# Reshaping a nanobody against a bacterial peptidase A2 domain-containing protein

The surface this nanobody covers is made of several strands, a short helix and neighbouring loops of its target, a bacterial peptidase A2 domain-containing protein. All structures and outcomes here come from modelling, and none has been checked by experiment.

Target: MIRYNWSKEISESFGSIMRPVAEIHIKDKNKIWRAVTMYVDSGADVSIIKRSFGELFGHKIKKGKKIRLKGIGSEIAAYIHKMDLLIGKHEIPLDVAIADTDNIPNLLGRKTLFDLFEIRFKNLKKQTHFSKTA

Starting nanobody: QVQLVESGGGLVQPGGSLRLSCAASGFILGNSIMGWYRQAPGKQRELVARFVGLYPYDYADSVKGRFTISGDNAKNTVYLQMNSLKPEDTAVYYCNAQVWLFSGGFQEYDYWGQGTQVTVSS

This is the structural model for those sequences.
């Protein structure tokens, strides 16, 4: 079982709050594992990273399959790329959307990951727990 | 509240070095984009260097090879090491953070420090 502590952040609407984040690693195009902090978001269909992170990791962003991501009051273009993620000791190939903007957070979403892990949000402990499914 | 507190500016001779610090609070470096910008008298503010997540990303051509951006995640602090300083580096240096609020329709916020003066002169 992998445990991630939440982080204290400022919400413009709600003041100081605790947000569920995970520090994971993404393998870049030079095969180097890069640390990235991502919000754990059961409302996101797919994992998403900012444009600048995709570029830092060596991706030619528009070579991926174009999709549109819709949020409240906005729609952005993003491009699907195959990446390897390291979550705890588990190396996981999955699709990650690279947004064509930096105006979106890095998100761990449901596709692939929620089939491989049971994810529990322990609000009183301010922790998220990842358990590999049998 | 999100805060950016700059320090490390001062007066230095040409060829000298300074290290600027930007202590950040209220957000996560690993999911943010931070940068150093500078503004000389009578000029527009310009990008000096960006720090994406936990890594250096880019530099202005005028400072490549002389300036290094770095971070200390444990201290939530980003640094600008400025070597081989020239009179044309004289400016107010500003720390910037692009901090994202997610869910519920909130958007990215730009936060700026108050700036620190760097003066390079004989």

Numbering runs sequentially along each chain, with no antibody scheme. Every swap is in the binder, and each candidate is compared with the parent, the best design up to that point.

## 1. What do P56→T, L101→F and F106→R do together?

Predicted affinity is lower, and the parent stays. In CDR3, F101 settles against the target's I10, R106 hydrogen-bonds to its S74, and binder F102 gains a backbone bond to target R19. In CDR2, threonine only grazes the target's L56, as proline did. These gains do not explain the decline, and no single swap can be blamed.

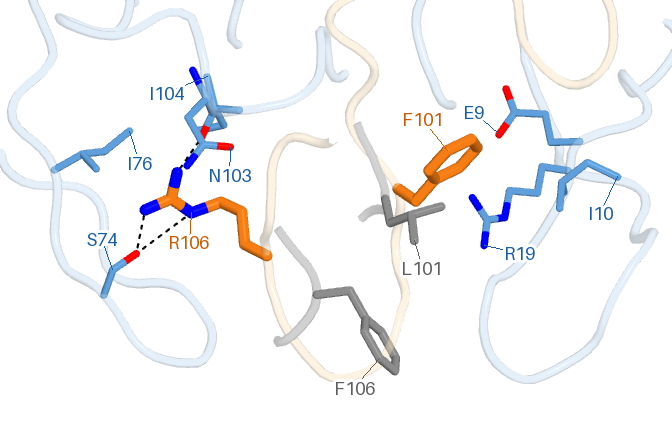
F106→R and L101→F near target I10, R19 and S74, with old side chains gray, new ones orange and target residues blue. The close-ups each come from a single predicted structure, whose polar contacts are dashed; the discussion ignores those that don't recur across predictions.

## 2. How does a candidate with I28→R, G105→K and Q107→N compare?

It is predicted to bind about as well, so the parent is kept. CDR1's I28 rests against the target's S7 and T37, whereas arginine only skims S7 and E9. In CDR3, position 105 stays at the fringe of target I72, and 107 loses its faint contacts. I28's packing may be dispensable, unless another swap compensates.

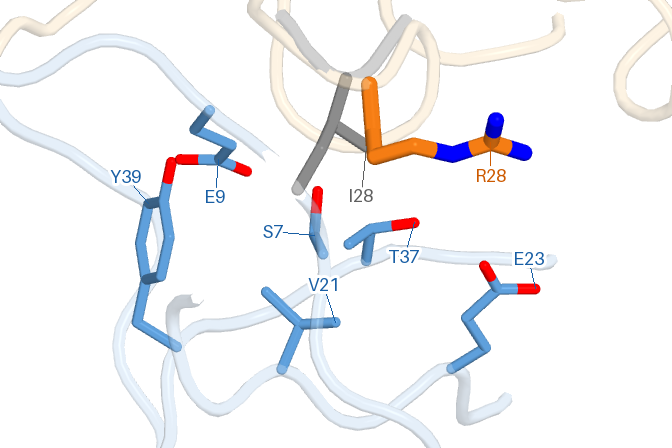
I28→R beside target S7, E9 and T37.

## 3. What follows from V52→F in CDR2?

The modelled interaction gets much weaker, and the swap is dropped. Valine sits against S52 and F53 of the target's helix, but with phenylalanine no reliable bound arrangement emerges. The ring probably needs more room than this spot offers.

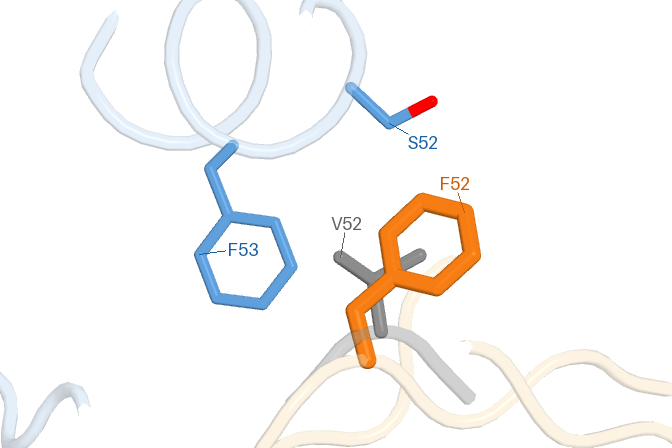
V52→F with target S52 and F53.

## 4. And V52→D at the same position?

Predicted affinity is far lower, again without a dependable placement, so valine stays. Aspartate is close to valine in size, which suggests that chemistry matters too: burying a charge beside the target's F53 would mean shedding water for little return.

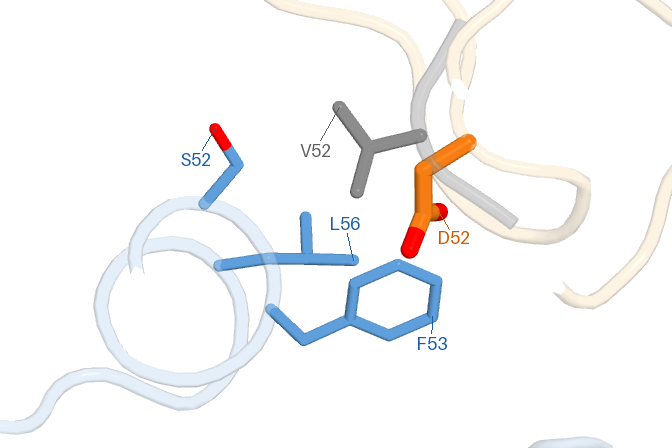
V52→D laid onto the parent's pose, near target S52, F53 and L56.

## 5. How does Y55→G affect the design?

This candidate is predicted to bind far worse and is discarded. The CDR2 tyrosine lies against the target's R34 and L56 and hydrogen-bonds to the backbone of its A35. With glycine, the model finds no convincing complex. Losing the ring is the likely cause, perhaps compounded by a floppier loop.

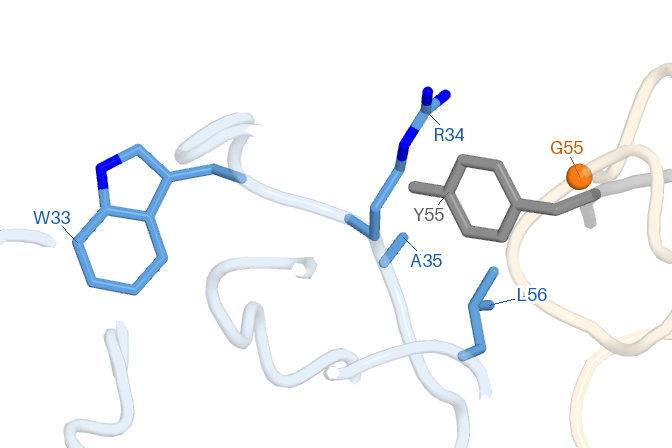
Y55→G among target W33, R34, A35 and L56.

## 6. What comes of F27→V in CDR1?

Predicted affinity hardly moves, and the parent stands. Phenylalanine only brushes the target's E9, and valine makes no lasting contact. Binder Y55 picks up packing with target A35, to no evident benefit. Position 27 seems peripheral.

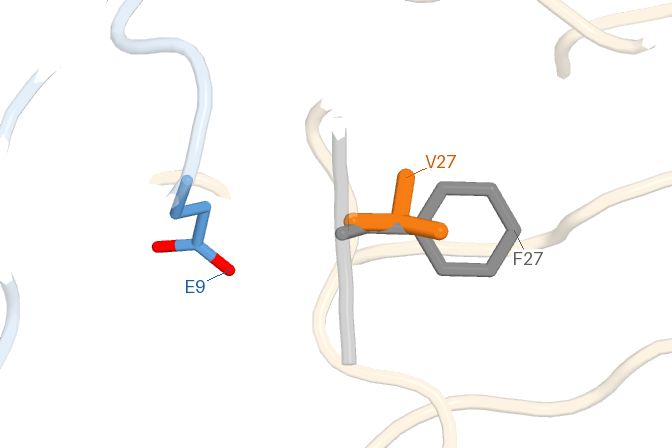
F27→V next to target E9.

## 7. What about N31→F, also in CDR1?

The modelled interaction becomes far weaker, so asparagine remains. N31 nestles against the target's Y39 and N106 and hydrogen-bonds to the backbone of the latter. The phenylalanine candidate cannot be placed with confidence. A ring cannot supply that bond and probably crowds a site suited to a small amide.

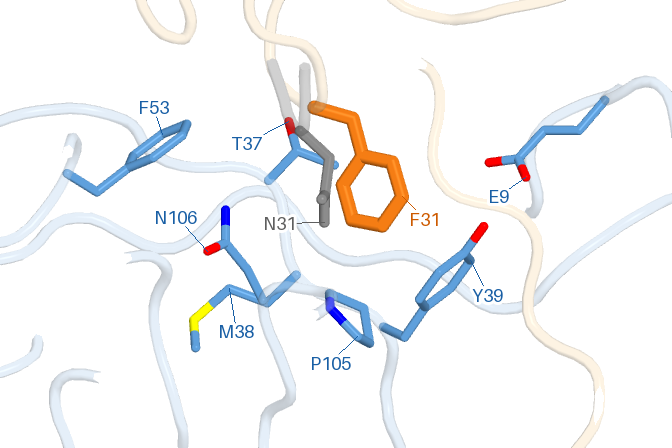
N31→F amid target T37, Y39, P105 and N106.

## 8. How do I28→H, I33→N and F102→Y fare as a set?

The set is predicted to bind worse and is not kept. In CDR1, H28 holds on to the target's T37 but loses S7, while N33 trades isoleucine's packing against target K50 and D102 for a hydrogen bond to D102. CDR3's Y102 gains a backbone bond to target R19. The new bonds may not repay the lost packing, though the swaps cannot be separated.

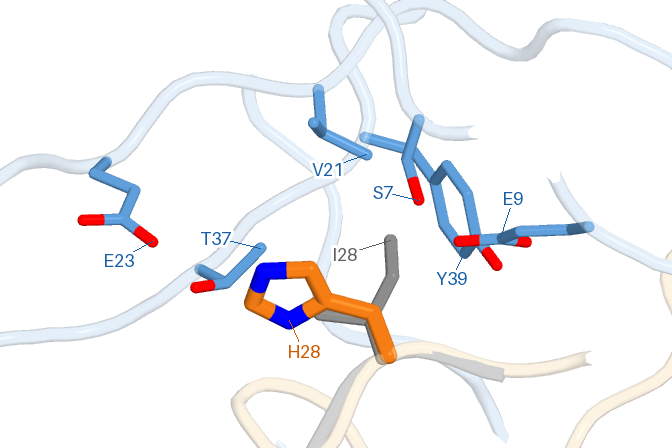
I28→H near target S7, E9 and T37.

## 9. What is the effect of L54→Y with G104→R?

Predicted affinity is higher, and this candidate becomes the parent. CDR2's leucine only grazes the target's A35, whereas tyrosine spreads over E23, A35 and V36 and hydrogen-bonds to E23 and T37. Binder I28 also reaches target Y39. In CDR3, R104 has no steady partner, where glycine skimmed target I72. A ring tipped with a hydroxyl suits these partly polar strands, but neither swap is tested alone.

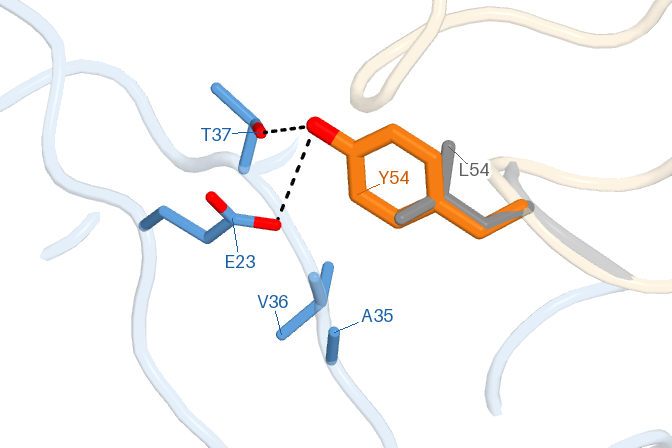
L54→Y with target E23, A35, V36 and T37.

## 10. Where do G26→S, Y57→F and S103→Q lead?

The candidate is predicted to bind much like the parent, which is retained. CDR1's S26 keeps the backbone bond to target I10 and adds packing there and at E9. CDR2's F57 stays against the target's E55 and L56 but loses S52 and the hydrogen bond to E55. CDR3's position 103 remains marginal. Elsewhere, binder I28 meets target V21, and binder E108 forms a salt bridge with target K50. Gains and losses may cancel.

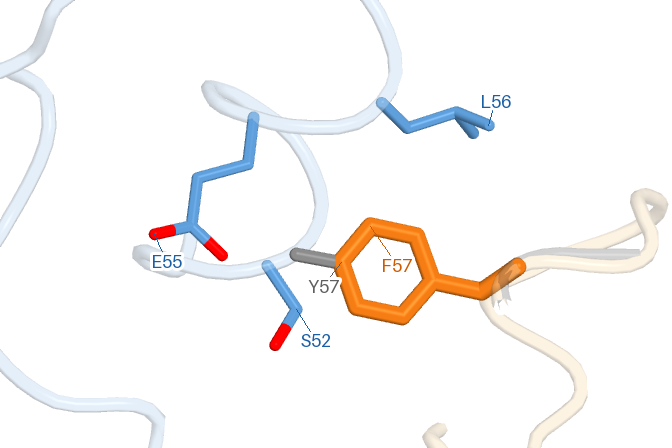
Y57→F beside target S52, E55 and L56.

## 11. What does E108→A do in CDR3?

The modelled interaction gets stronger, and the swap is carried forward. Alanine still touches the target's N103 but gives up glutamate's hydrogen bond to it. Binder Y54 loses its bond to target E23, while binder I28 gains contact with target R19. These contacts do not readily explain the gain. One possibility is relief from holding an acid near the target's acidic D102.

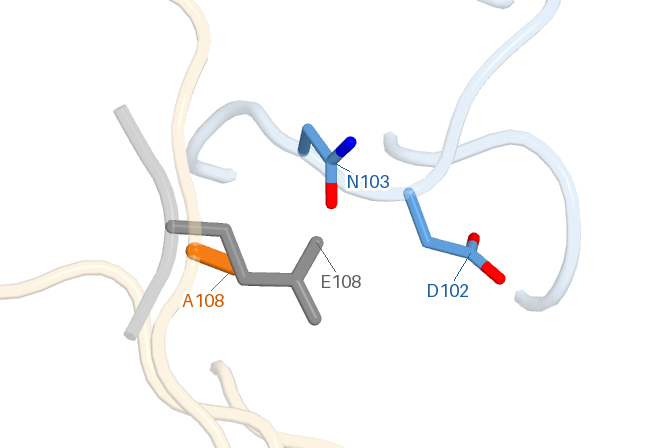
E108→A near target D102 and N103.

## 12. How does CDR3 respond to L101→K, G105→K and Q107→E?

This candidate is predicted to bind better and takes over as parent. K101 gives up leucine's contact with the target's E9, K105 leans against its I72, and E107 keeps the backbone bond to its N103. Binder V2 now meets target I10, and binder I28 exchanges contact with target R19 for a backbone bond to E9. Lysine's long hydrocarbon stem suits an isoleucine neighbour, but G105→K also appears in candidate 2 without a gain, so credit belongs to the set.

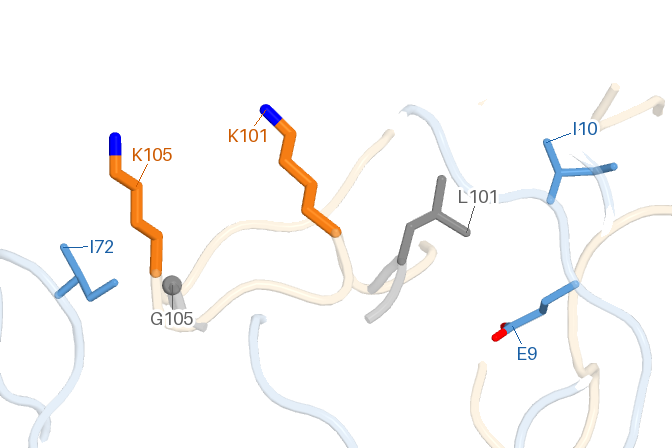
L101→K and G105→K with target E9, I10 and I72.

## 13. What happens with Y54→W?

Predicted affinity is essentially unchanged, and tyrosine stays. Tryptophan only skims the target's T37, giving up the hydrogen bond there and the packing with A35 and V36. Binder I28 also loses its bond to target E9. The contacts do not explain this tolerance, which cautions against treating tyrosine's particular interactions as essential.

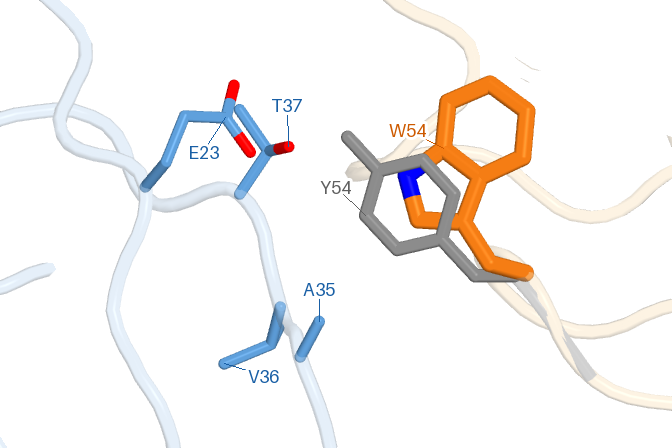
Y54→W near target A35, V36 and T37.

## 14. What do Y54→F, P56→V and Y57→W make of CDR2?

The modelled interaction gets weaker, leaving the parent in place. F54 lies against the target's E23 and A35 without the bond to T37. W57 contacts target S52 and E55 but loses L56 and the bond to E55. Position 56 stays marginal. Each hydrogen bond has been lost before without a net penalty, so their joint loss, the bulk of W57 or the removal of proline could be responsible.

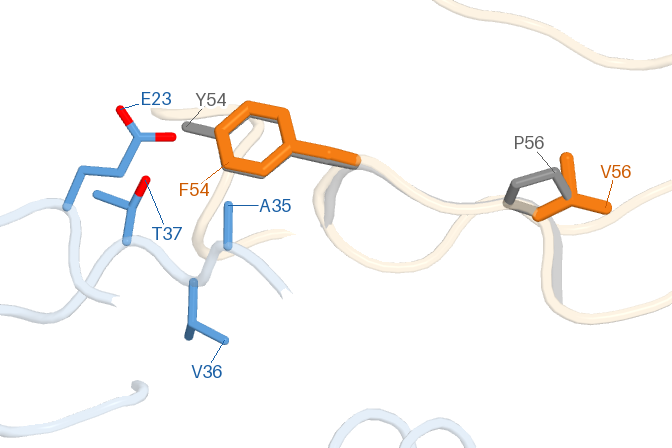
Y54→F and P56→V, with target E23, A35, V36 and T37.

## 15. How does the combination G30→W, Y57→V and A108→H perform?

It is predicted to bind much worse and is set aside. CDR1's W30 touches the target's T37 but loses glycine's backbone bond to it. V57 gives up the target's E55 and L56, only grazing S52, while H108 adds a hydrogen bond to target N103. Binder I28, V52 and W100 each lose a contact too. Such scattered losses suggest that the binder sits differently, perhaps displaced by the bulk at 30.

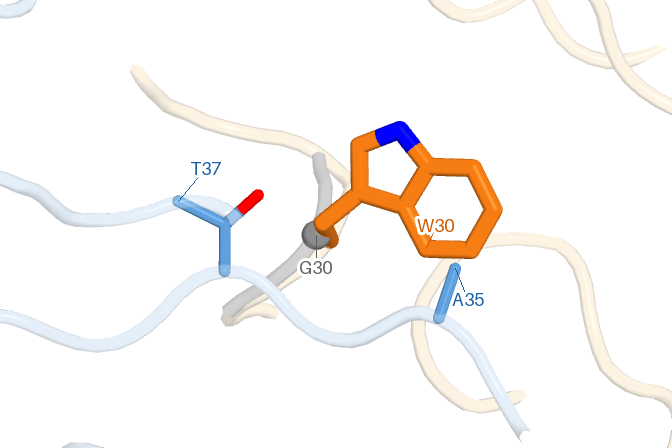
G30→W beside target A35 and T37.

## 16. What results from V52→I?

Predicted affinity is lower, so valine is kept. Isoleucine still meets the target's S52 and F53 but loses L56, and binder W100 parts from target Y39. Even one extra carbon appears to disturb the fit. Together with phenylalanine and aspartate, this points to a snug site for a small nonpolar group.

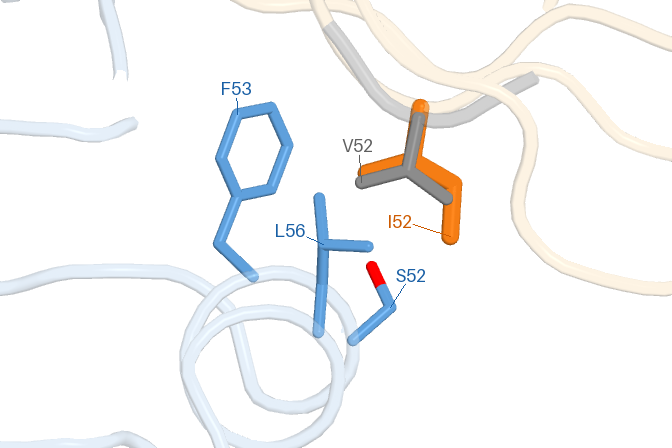
V52→I against target S52, F53 and L56.

## 17. How does I33→V in CDR1 compare?

The modelled interaction is about as strong, and the parent is unchanged. Both side chains rest against the target's D102. Binder Y57 gains target S52, while binder N31 loses a backbone bond to target K50 and binder W100 loses target Y39. The shorter side chain seems sufficient, and since W100 lets go here too, that loss alone is unlikely to explain candidate 16.

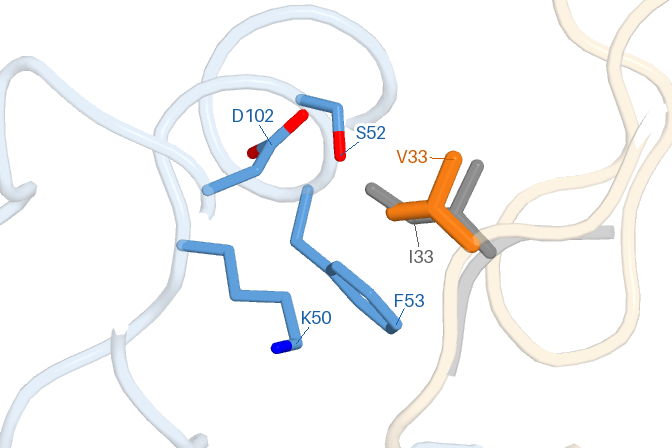
I33→V near target K50 and D102.

## 18. What do G26→R, G30→A and Y55→L bring?

Predicted affinity falls sharply, and the candidate is rejected. R26 and A30 lack the glycines' backbone bonds to the target's I10 and T37, although R26 still touches I10. L55 keeps target R34 and L56 but loses both packing and hydrogen bonding with A35. Binder I28 and N31 also shed contacts, which gains by binder N31 and Y57 apparently fail to offset. Lost backbone bonds are a plausible cause, but no swap is isolated.

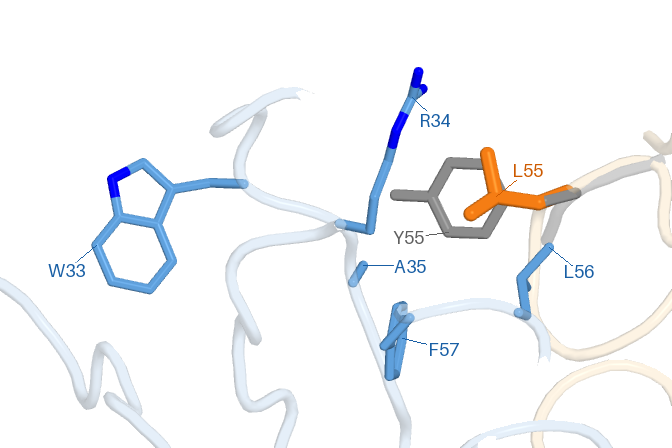
Y55→L among target W33, R34, A35 and L56.

## The resulting design and what the target favors

The best design overall is candidate 12, carrying L54→Y, L101→K, G104→R, G105→K, Q107→E and E108→A. It is predicted to bind far better than the starting nanobody, with a confidently modelled interface.

Final nanobody: QVQLVESGGGLVQPGGSLRLSCAASGFILGNSIMGWYRQAPGKQRELVARFVGYYPYDYADSVKGRFTISGDNAKNTVYLQMNSLKPEDTAVYYCNAQVWKFSRKFEAYDYWGQGTQVTVSS

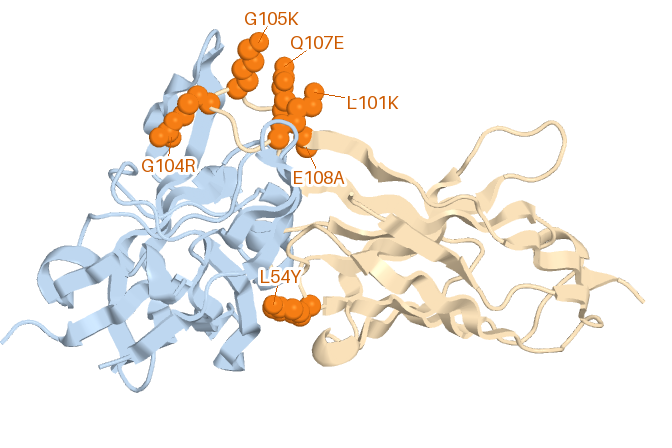
The final complex, with the target pale blue, the binder pale orange and side chains that differ from the start as orange spheres.

The predictions most clearly favor three binder residues: a small nonpolar V52 against the target's helix, an aromatic Y55 between target R34 and L56 that bonds to the A35 backbone, and a compact polar N31 beside target Y39 and N106. Less directly, they favor G30 and glycine or serine at 26, which preserve backbone bonds to target T37 and I10. Aromatic rings suit binder positions 54 and 57, while isoleucine or valine serves at 33.

In CDR3, alanine is preferred to glutamate at 108. In the final model, binder W100 and F102 flank target Y39, R104 and K105 meet target I72, and F106 covers a broad patch including target L69, I76 and I104, though their individual contributions are untested.

The predictions argue against extra bulk or an acid at binder position 52, a large ring at 31 and stripping the side chain from 55. They also warn against swaps that break CDR1's backbone bonds, and against assuming that an added hydrogen bond will raise predicted affinity.